# Substitutions in a nanobody against a GIY-YIG nuclease

The starting design is a nanobody (VHH) set against a GIY-YIG nuclease family protein from the Terrabacteria group, possibly a single domain of it.

Target sequence: MKGRVRGMEELLEKVNKLPEEPGVYLFKDDAGQVLYVGKAVSLRHRVRSYFQGSQSPKVLALLEKARDLAYIVTANEVEALVLEANLIKQHRPRYNVVLKDDKTYPY

Starting nanobody: QVQLVETGGGLVQAGGSLRLSCAASGNISDFISMGWYRQAPGKQRELVAAIYSGGLTYYADSVQGRFTISRDNAKNAVYLQMNSLTPEDTAVYFCNAKRFSGGNRAEVEDYWGQGTQVTVSS

Predicted structure:
Amino acid sequence: MKGRVRGMEELLEKVNKLPEEPGVYLFKDDAGQVLYVGKAVSLRHRVRSYFQGSQSPKVLALLEKARDLAYIVTANEVEALVLEANLIKQHRPRYNVVLKDDKTYPY
Amino acid sequence: QVQLVETGGGLVQAGGSLRLSCAASGNISDFISMGWYRQAPGKQRELVAAIYSGGLTYYADSVQGRFTISRDNAKNAVYLQMNSLTPEDTAVYFCNAKRFSGGNRAEVEDYWGQGTQVTVSS
Repeated sequence: MKGRVRGMEELLEKVNKLPEEPGVYLFKDDAGQVLYVGKAVSLRHRVRSYFQGSQSPKVLALLEKARDLAYIVTANEVEALVLEANLIKQHRPRYNVVLKDDKTYPY
Repeated sequence: QVQLVETGGGLVQAGGSLRLSCAASGNISDFISMGWYRQAPGKQRELVAAIYSGGLTYYADSVQGRFTISRDNAKNAVYLQMNSLTPEDTAVYFCNAKRFSGGNRAEVEDYWGQGTQVTVSS
């Protein structure tokens, strides 16, 4: 038996516990694969925005697959920018390519 | 469990150089970053430099061009070469490492060394 949480309700619980700190967040699928890496001035506010209001079809596709969330608090926004770039280089997440080309990211 | 051990601190004259070393023992697979923070008396701890798992680096503005962070993957160690030191660099320097926990990488673990004193005299 695994300890991995599945379902949207448990993902939203993790989102609600995010700190109001700068950092980087990673959406993951049910197998632990990194789907998307983003950066934030406030992790809580930024990540919650994915679940509020209308979203583009590409963002909805990401959210349909997302089952888990990881995050790293950074010292500041500049560190968040560098760490985001590093993690995108390392993981090459599918939705960073897809969403970047669309340019319809939630605010 | 990961332990971080800093070496290389000490007293140096302004304009001089020091090299700090931080070796990680224990399970360091899945490291996100290793880096150096510093804390001067009466100030908050600040990030000085970091090196990330993919090789990118970060430097605080106050040390850009004077400090160089590097990593030795074979030894699981990170180094901070500190050149052109000034009394404003006087602080306790702490090694930090971040890694994902477990096989799913759902949680981030944060490890700290005990710190090493760097004193730059004028």

Numbering is sequential along each chain and follows no antibody scheme. Every interface here is a computed model, and every effect on binding is predicted rather than measured.

The binder's CDR2 lies along a helical stretch of the target. Its Y52, L56 and Y58 cover the surface from target V78 to N86, while S53 and the backbone of G54 and G55 form hydrogen bonds around target N86, K89 and Q90. Framework residue L47 rests against target A75 and E79. On the target's strands, CDR3 residue F100 covers L26, A70 and I72, and binder I32 and V108 also lean on that isoleucine. This design is the first incumbent, the running best from which each mutant is made.

## 1. A106->G

With A106->G in CDR3, predicted affinity decreases sharply. The alanine only grazes target K14, D68, L69 and A70, yet the glycine mutant cannot be placed reliably on the target. Such light contacts do not explain the loss, though added loop flexibility might.

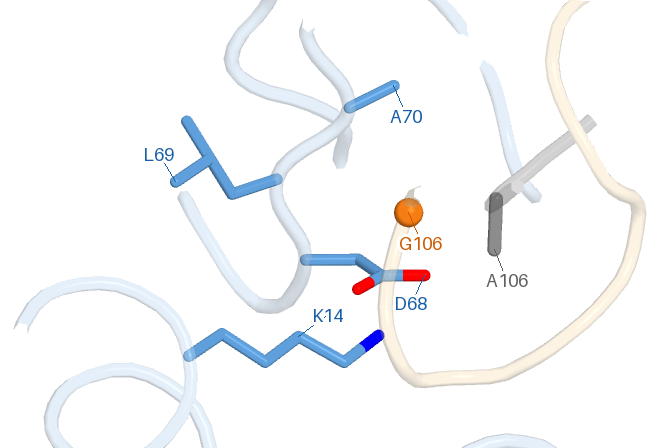
A106->G overlaid on the earlier pose, with the old side chain in gray, the new residue in orange and target K14, D68, L69 and A70 in blue. Each close-up shows one of several predicted models, with close polar atoms joined by dashes; the text goes by what most predictions agree on, which may be fewer bonds.

## 2. R105->P

The CDR3 mutant R105->P underperforms badly in silico. The arginine makes only glancing contact with target K28, and with proline the model finds no dependable binding mode. Proline removes the backbone NH and restricts rotation, so the cost may lie in the shape of the loop.

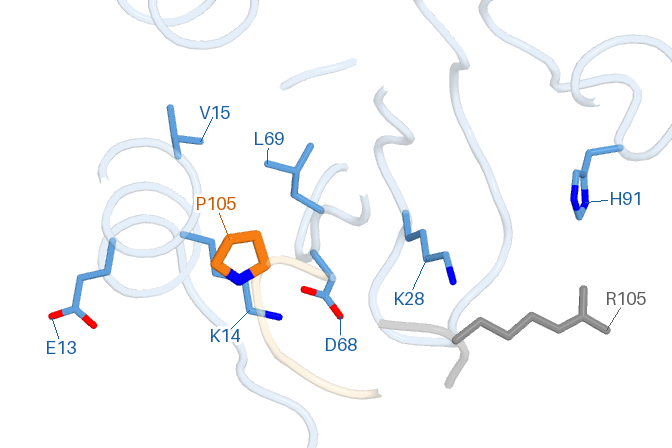
R105->P overlaid on the earlier pose, near target K14, K28 and D68.

## 3. L56->H

In CDR2, L56->H is predicted to be severely damaging. Leucine lies against target A85 and N86, whereas the mutant's position on the target is uncertain. The polar imidazole is probably a poor replacement for a nonpolar side chain on this face of the helix.

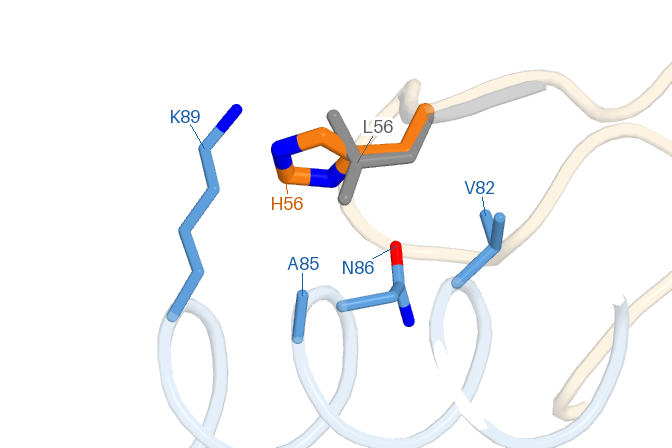
L56->H overlaid on the earlier pose, beside target V82, A85, N86 and K89.

## 4. G54->D

Predicted affinity decreases steeply with G54->D. The glycine backbone hydrogen-bonds to target N86 and K89, and although that lysine might seem a partner for aspartate, no convincing complex emerges. A short carboxylate may lose too much hydration against the helix without reaching a good salt-bridge geometry.

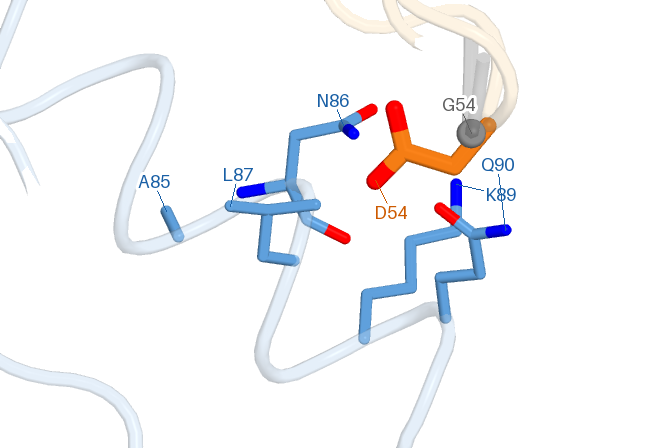
G54->D overlaid on the earlier pose, facing target N86, K89 and Q90.

## 5. A106->S

The A106->S mutant outperforms the starting design by a wide margin in silico and becomes the incumbent. Where alanine merely brushes the strand, serine hydrogen-bonds to target D68 and sits against A70. A slightly larger side chain appears to turn a loose approach into real contact, here through a hydroxyl that suits the target's carboxylate.

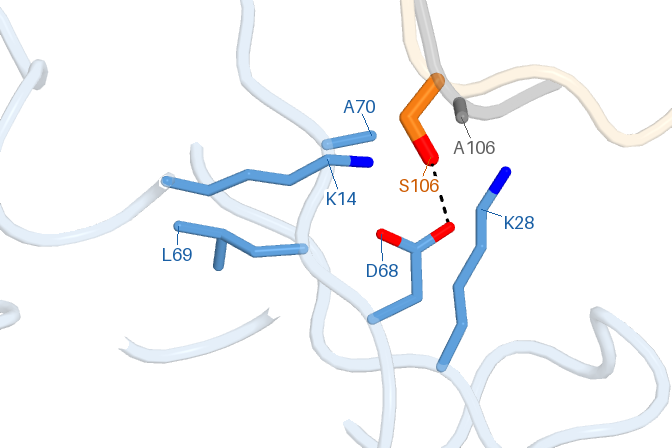
A106->S with target K14, K28, D68, L69 and A70.

## 6. S53->A

Made with S106 in place, S53->A is predicted to be highly damaging. Binder S53 hydrogen-bonds to target N86 and Q90, and the alanine mutant has no well-defined placement. Since only a hydroxyl is removed, its bonding to these amides likely helps hold CDR2 in register.

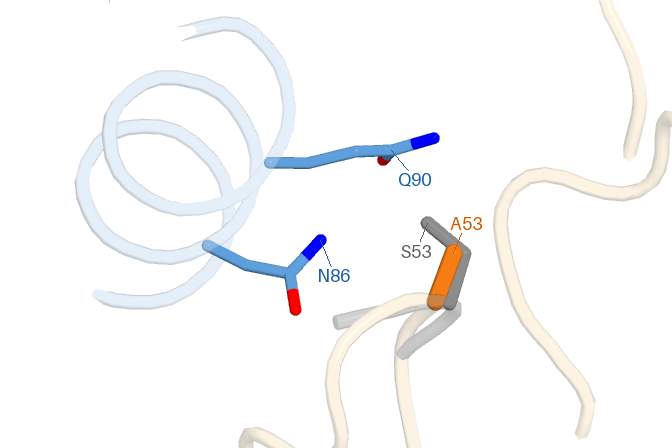
S53->A overlaid on the earlier pose, next to target N86 and Q90.

## 7. G54->L

Predicted affinity increases with G54->L, so the incumbent now carries both L54 and S106. Leucine keeps the backbone hydrogen bond to target N86, gives up the one to K89, and lays its side chain across N86, K89 and Q90. Elsewhere, binder G55 loses its backbone bond to target N86, and binder S106 its packing against target A70. The new cover over the carbon portions of these polar helix residues seems to outweigh the losses, and would favor leucine over aspartate.

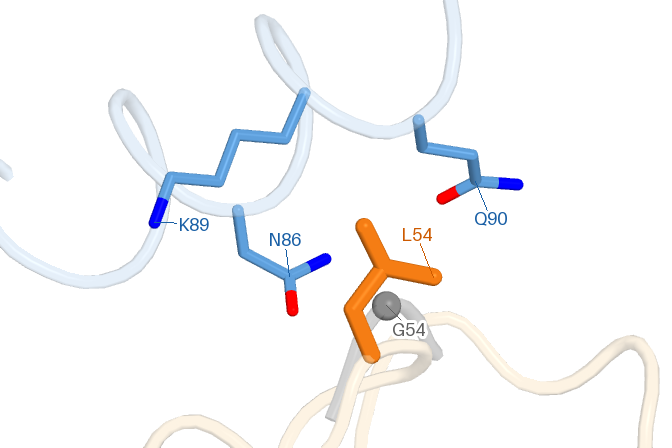
G54->L with target N86, K89 and Q90.

## 8. F100->V

In silico, F100->V greatly underperforms the incumbent. The phenyl ring spans target L26, A70 and I72, while valine just skims K28, A70 and I72. Binder R105 also loses the backbone hydrogen bond it makes to target K28 in the incumbent, although binder S106 gains one to target D68. Valine is hydrophobic but apparently too short to cover this patch.

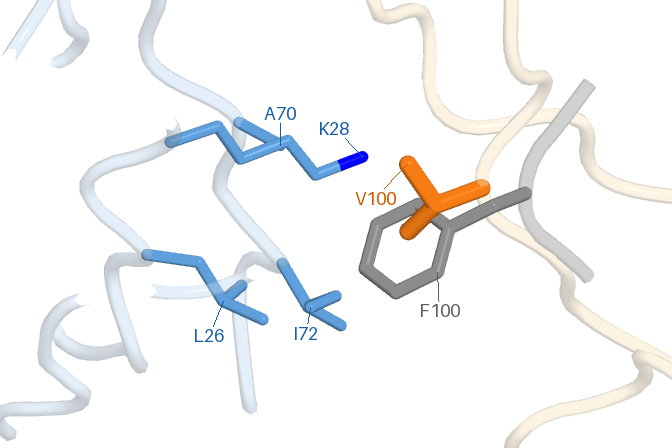
F100->V with target L26, K28, A70 and I72.

## 9. S106->G

The substitution S106->G is predicted to be damaging. In the incumbent, serine hydrogen-bonds to target K28 and D68; glycine has only faint contact with L69, A70 and Y71. The backbone bond from binder R105 to target K28 disappears, while binder V108 gains packing against target I72. As with mutant 1, the loop seems to need a side chain here to stay seated.

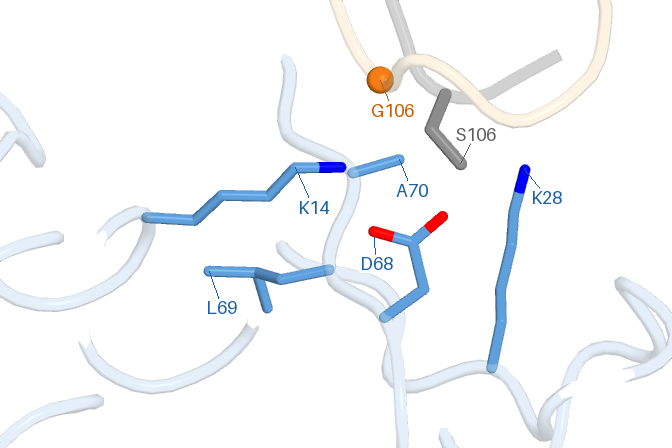
S106->G with target K14, K28, D68, L69 and A70.

## 10. N104->D

In CDR3, N104->D is predicted to be tolerated, with no clear gain, and the incumbent stands. Both residues make a backbone hydrogen bond to target K28. Aspartate adds a salt bridge to target K14, but replaces asparagine's hydrogen bond to target D68 with a close approach of like charges. Binder S106 also regains packing against target A70. The gains and the repulsion plausibly cancel.

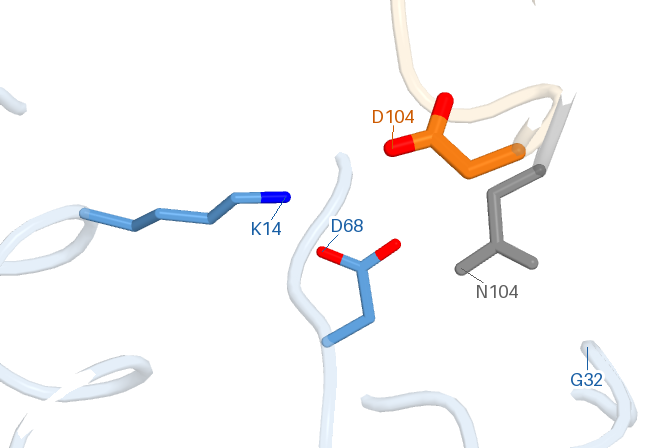
N104->D with target K14, G32 and D68.

## 11. L56->P

The L56->P mutant underperforms in silico. The incumbent's leucine covers target V82, A85 and N86, whereas proline scarcely reaches V82 and N86. Binder S106 also loses its hydrogen bond to target K28. Nonpolar character is probably insufficient without leucine's reach, and proline may strain the backbone too.

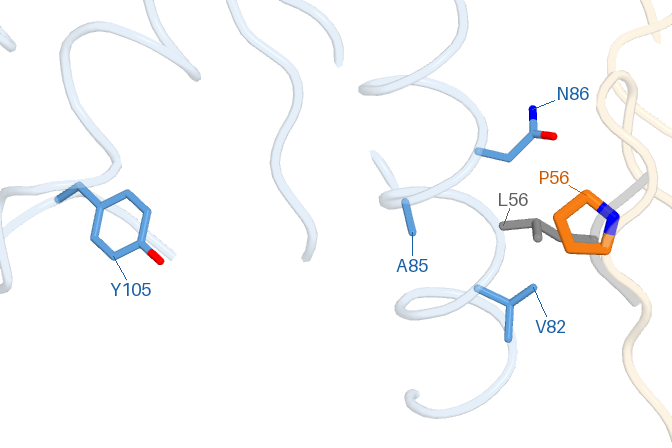
L56->P with target V82, A85, N86 and Y105.

## 12. S106->T

Predicted affinity is essentially unchanged by S106->T, so serine is kept. Its hydrogen bonds to target K28 and D68 give way to threonine's packing against D68, L69 and A70. This suggests that a snug fit on the strand can stand in for the polar contacts.

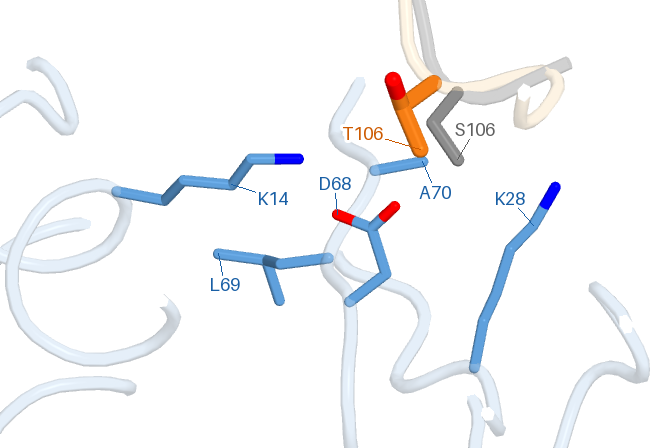
S106->T with target K14, K28, D68, L69 and A70.

## 13. R105->P

On the incumbent bearing L54 and S106, R105->P is predicted to be damaging. The backbone hydrogen bond to target K28 is lost, and proline only brushes target K14 and D68. Unlike mutant 2, this one yields an interpretable complex, in which binder N104 gains packing against target D68 and binder S106 gains backbone bonds to target K14 and D68. The loop seems to rearrange around the proline without recovering the cost.

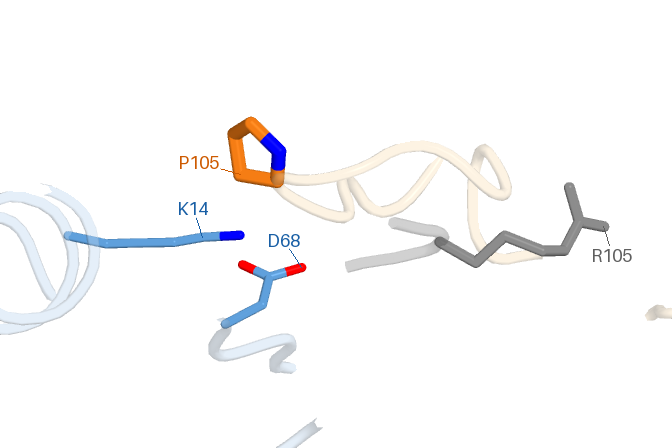
R105->P near target K14 and D68, with the earlier binder overlaid on the new pose.

## 14. Y52->R

A large decrease in predicted affinity follows Y52->R. Tyrosine hydrogen-bonds to target E79 and lies across E79, V82, L83 and N86. Arginine could in principle pair with the glutamate, but the mutant settles into no trustworthy pose. The ring's fit over the hydrophobic part of the helix likely matters more than a complementary charge.

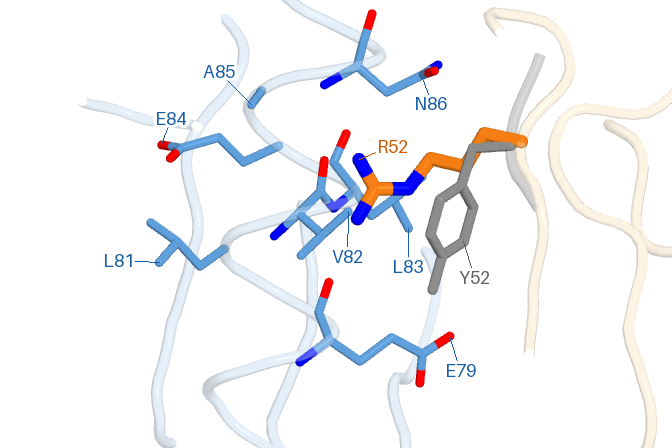
Y52->R overlaid on the earlier pose, against target E79, V82, L83 and N86.

## 15. Y58->T

The Y58->T mutant underperforms heavily in silico. Tyrosine hydrogen-bonds to target loop residue N76 and rests on V78 and E79, while the threonine mutant cannot be positioned with confidence. Threonine retains a hydroxyl but presumably holds it too close to the backbone to do the same job.

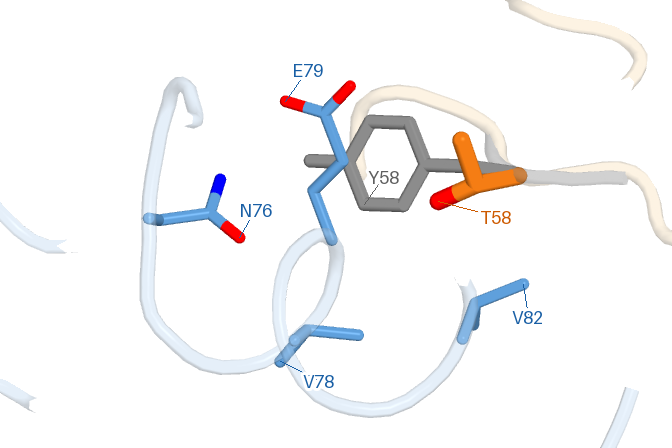
Y58->T overlaid on the earlier pose, with target N76, V78, E79 and V82.

## 16. L56->F

L56->F performs on a par with the incumbent in silico and is not carried forward. Phenylalanine preserves the packing against target V82, A85 and N86 and extends it to K89, and binder S106 regains packing against target A70. The site appears to accept a larger hydrophobe without rewarding it, which points to polarity rather than ring bulk as histidine's problem.

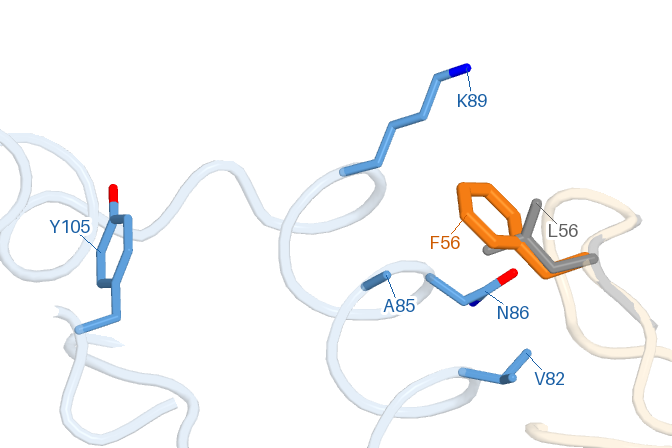
L56->F with target V82, A85, N86, K89 and Y105.

## 17. Y58->N

Y58->N is predicted to be strongly damaging. The model gives no reliable complex to compare with tyrosine's contacts at target N76, V78 and E79. An amide can form hydrogen bonds, but this one probably lacks both the length to reach N76 and the surface to cover V78.

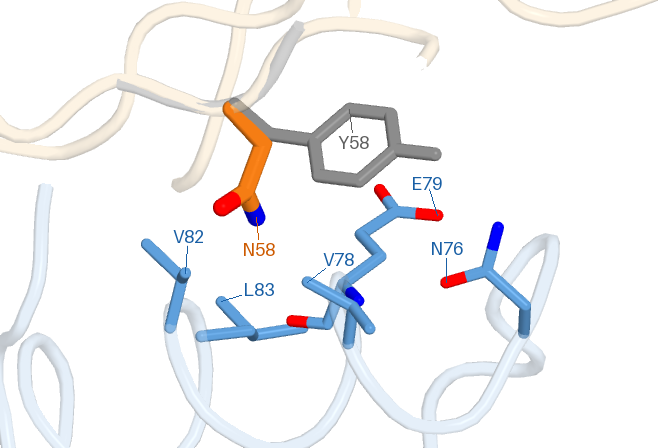
Y58->N overlaid on the earlier pose, with target N76, V78, E79 and V82.

## 18. S106->V

With S106->V, predicted affinity holds about level, and the incumbent is retained. Valine trades the hydrogen bonds to target K28 and D68 for packing against D68, L69 and A70, just as threonine does. A hydroxyl therefore looks optional, provided a compact side chain engages the strand.

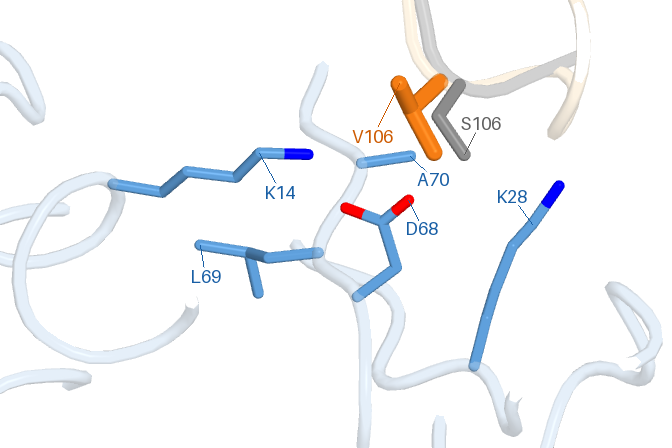
S106->V with target K14, K28, D68, L69 and A70.

## 19. Y58->H

For Y58->H, predicted affinity decreases greatly, leaving the incumbent in place. Histidine keeps an aromatic ring, yet the mutant's binding mode is unresolved. The smaller, more polar ring likely cannot both cover target V78 and E79 and reach N76 as tyrosine does.

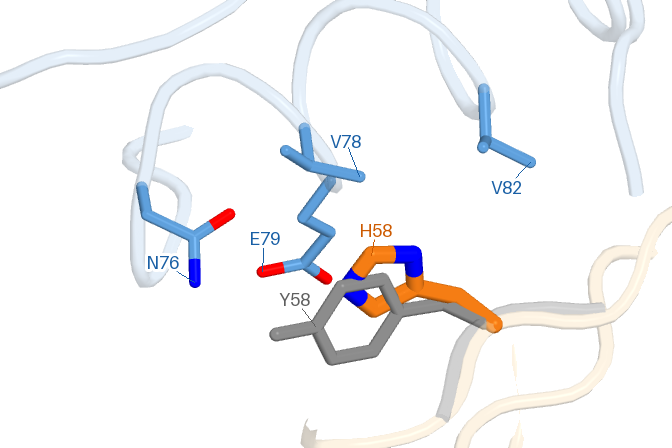
Y58->H overlaid on the earlier pose, with target N76, V78, E79 and V82.

## The resulting design

The best design overall combines A106->S and G54->L. It far outperforms the start in silico, and its interface is modelled with confidence.

Final nanobody: QVQLVETGGGLVQAGGSLRLSCAASGNISDFISMGWYRQAPGKQRELVAAIYSLGLTYYADSVQGRFTISRDNAKNAVYLQMNSLTPEDTAVYFCNAKRFSGGNRSEVEDYWGQGTQVTVSS

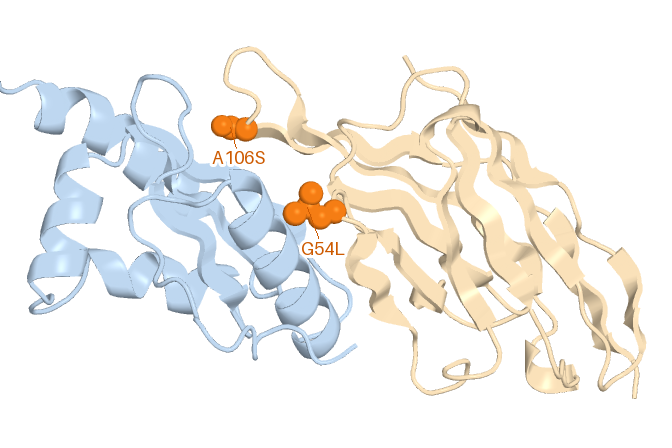
The whole final complex, with the target in pale blue, the binder in pale orange and the side chains from G54->L and A106->S as orange spheres.

## What this target wants from a binder

Along the target's helical face, the predictions favor broad side chains combined with well-placed hydrogen bonds. Binder Y52 covers target V82 and L83 while bonding to E79, binder Y58 covers target V78 while bonding to N76, and binder S53 offers a hydroxyl to target N86 and Q90. Sizeable nonpolar residues suit the binder positions between them: leucine at 54, and leucine or phenylalanine at 56.

On the strands, the predictions favor a large hydrophobe such as binder F100 over target L26, A70 and I72. Binder residues 104 to 106 engage target K28 and D68. Position 104 accepts asparagine or aspartate, and 106 does best with a compact side chain larger than alanine, whether it hydrogen-bonds like serine or packs like threonine and valine.

The predictions disfavor shortening binder Y58 or F100, removing the S53 hydroxyl, and placing glycine at 106, histidine at 56, or proline at 56 or 105. They also argue against adding a charge simply because its opposite lies nearby, as with arginine at 52 or aspartate at 54.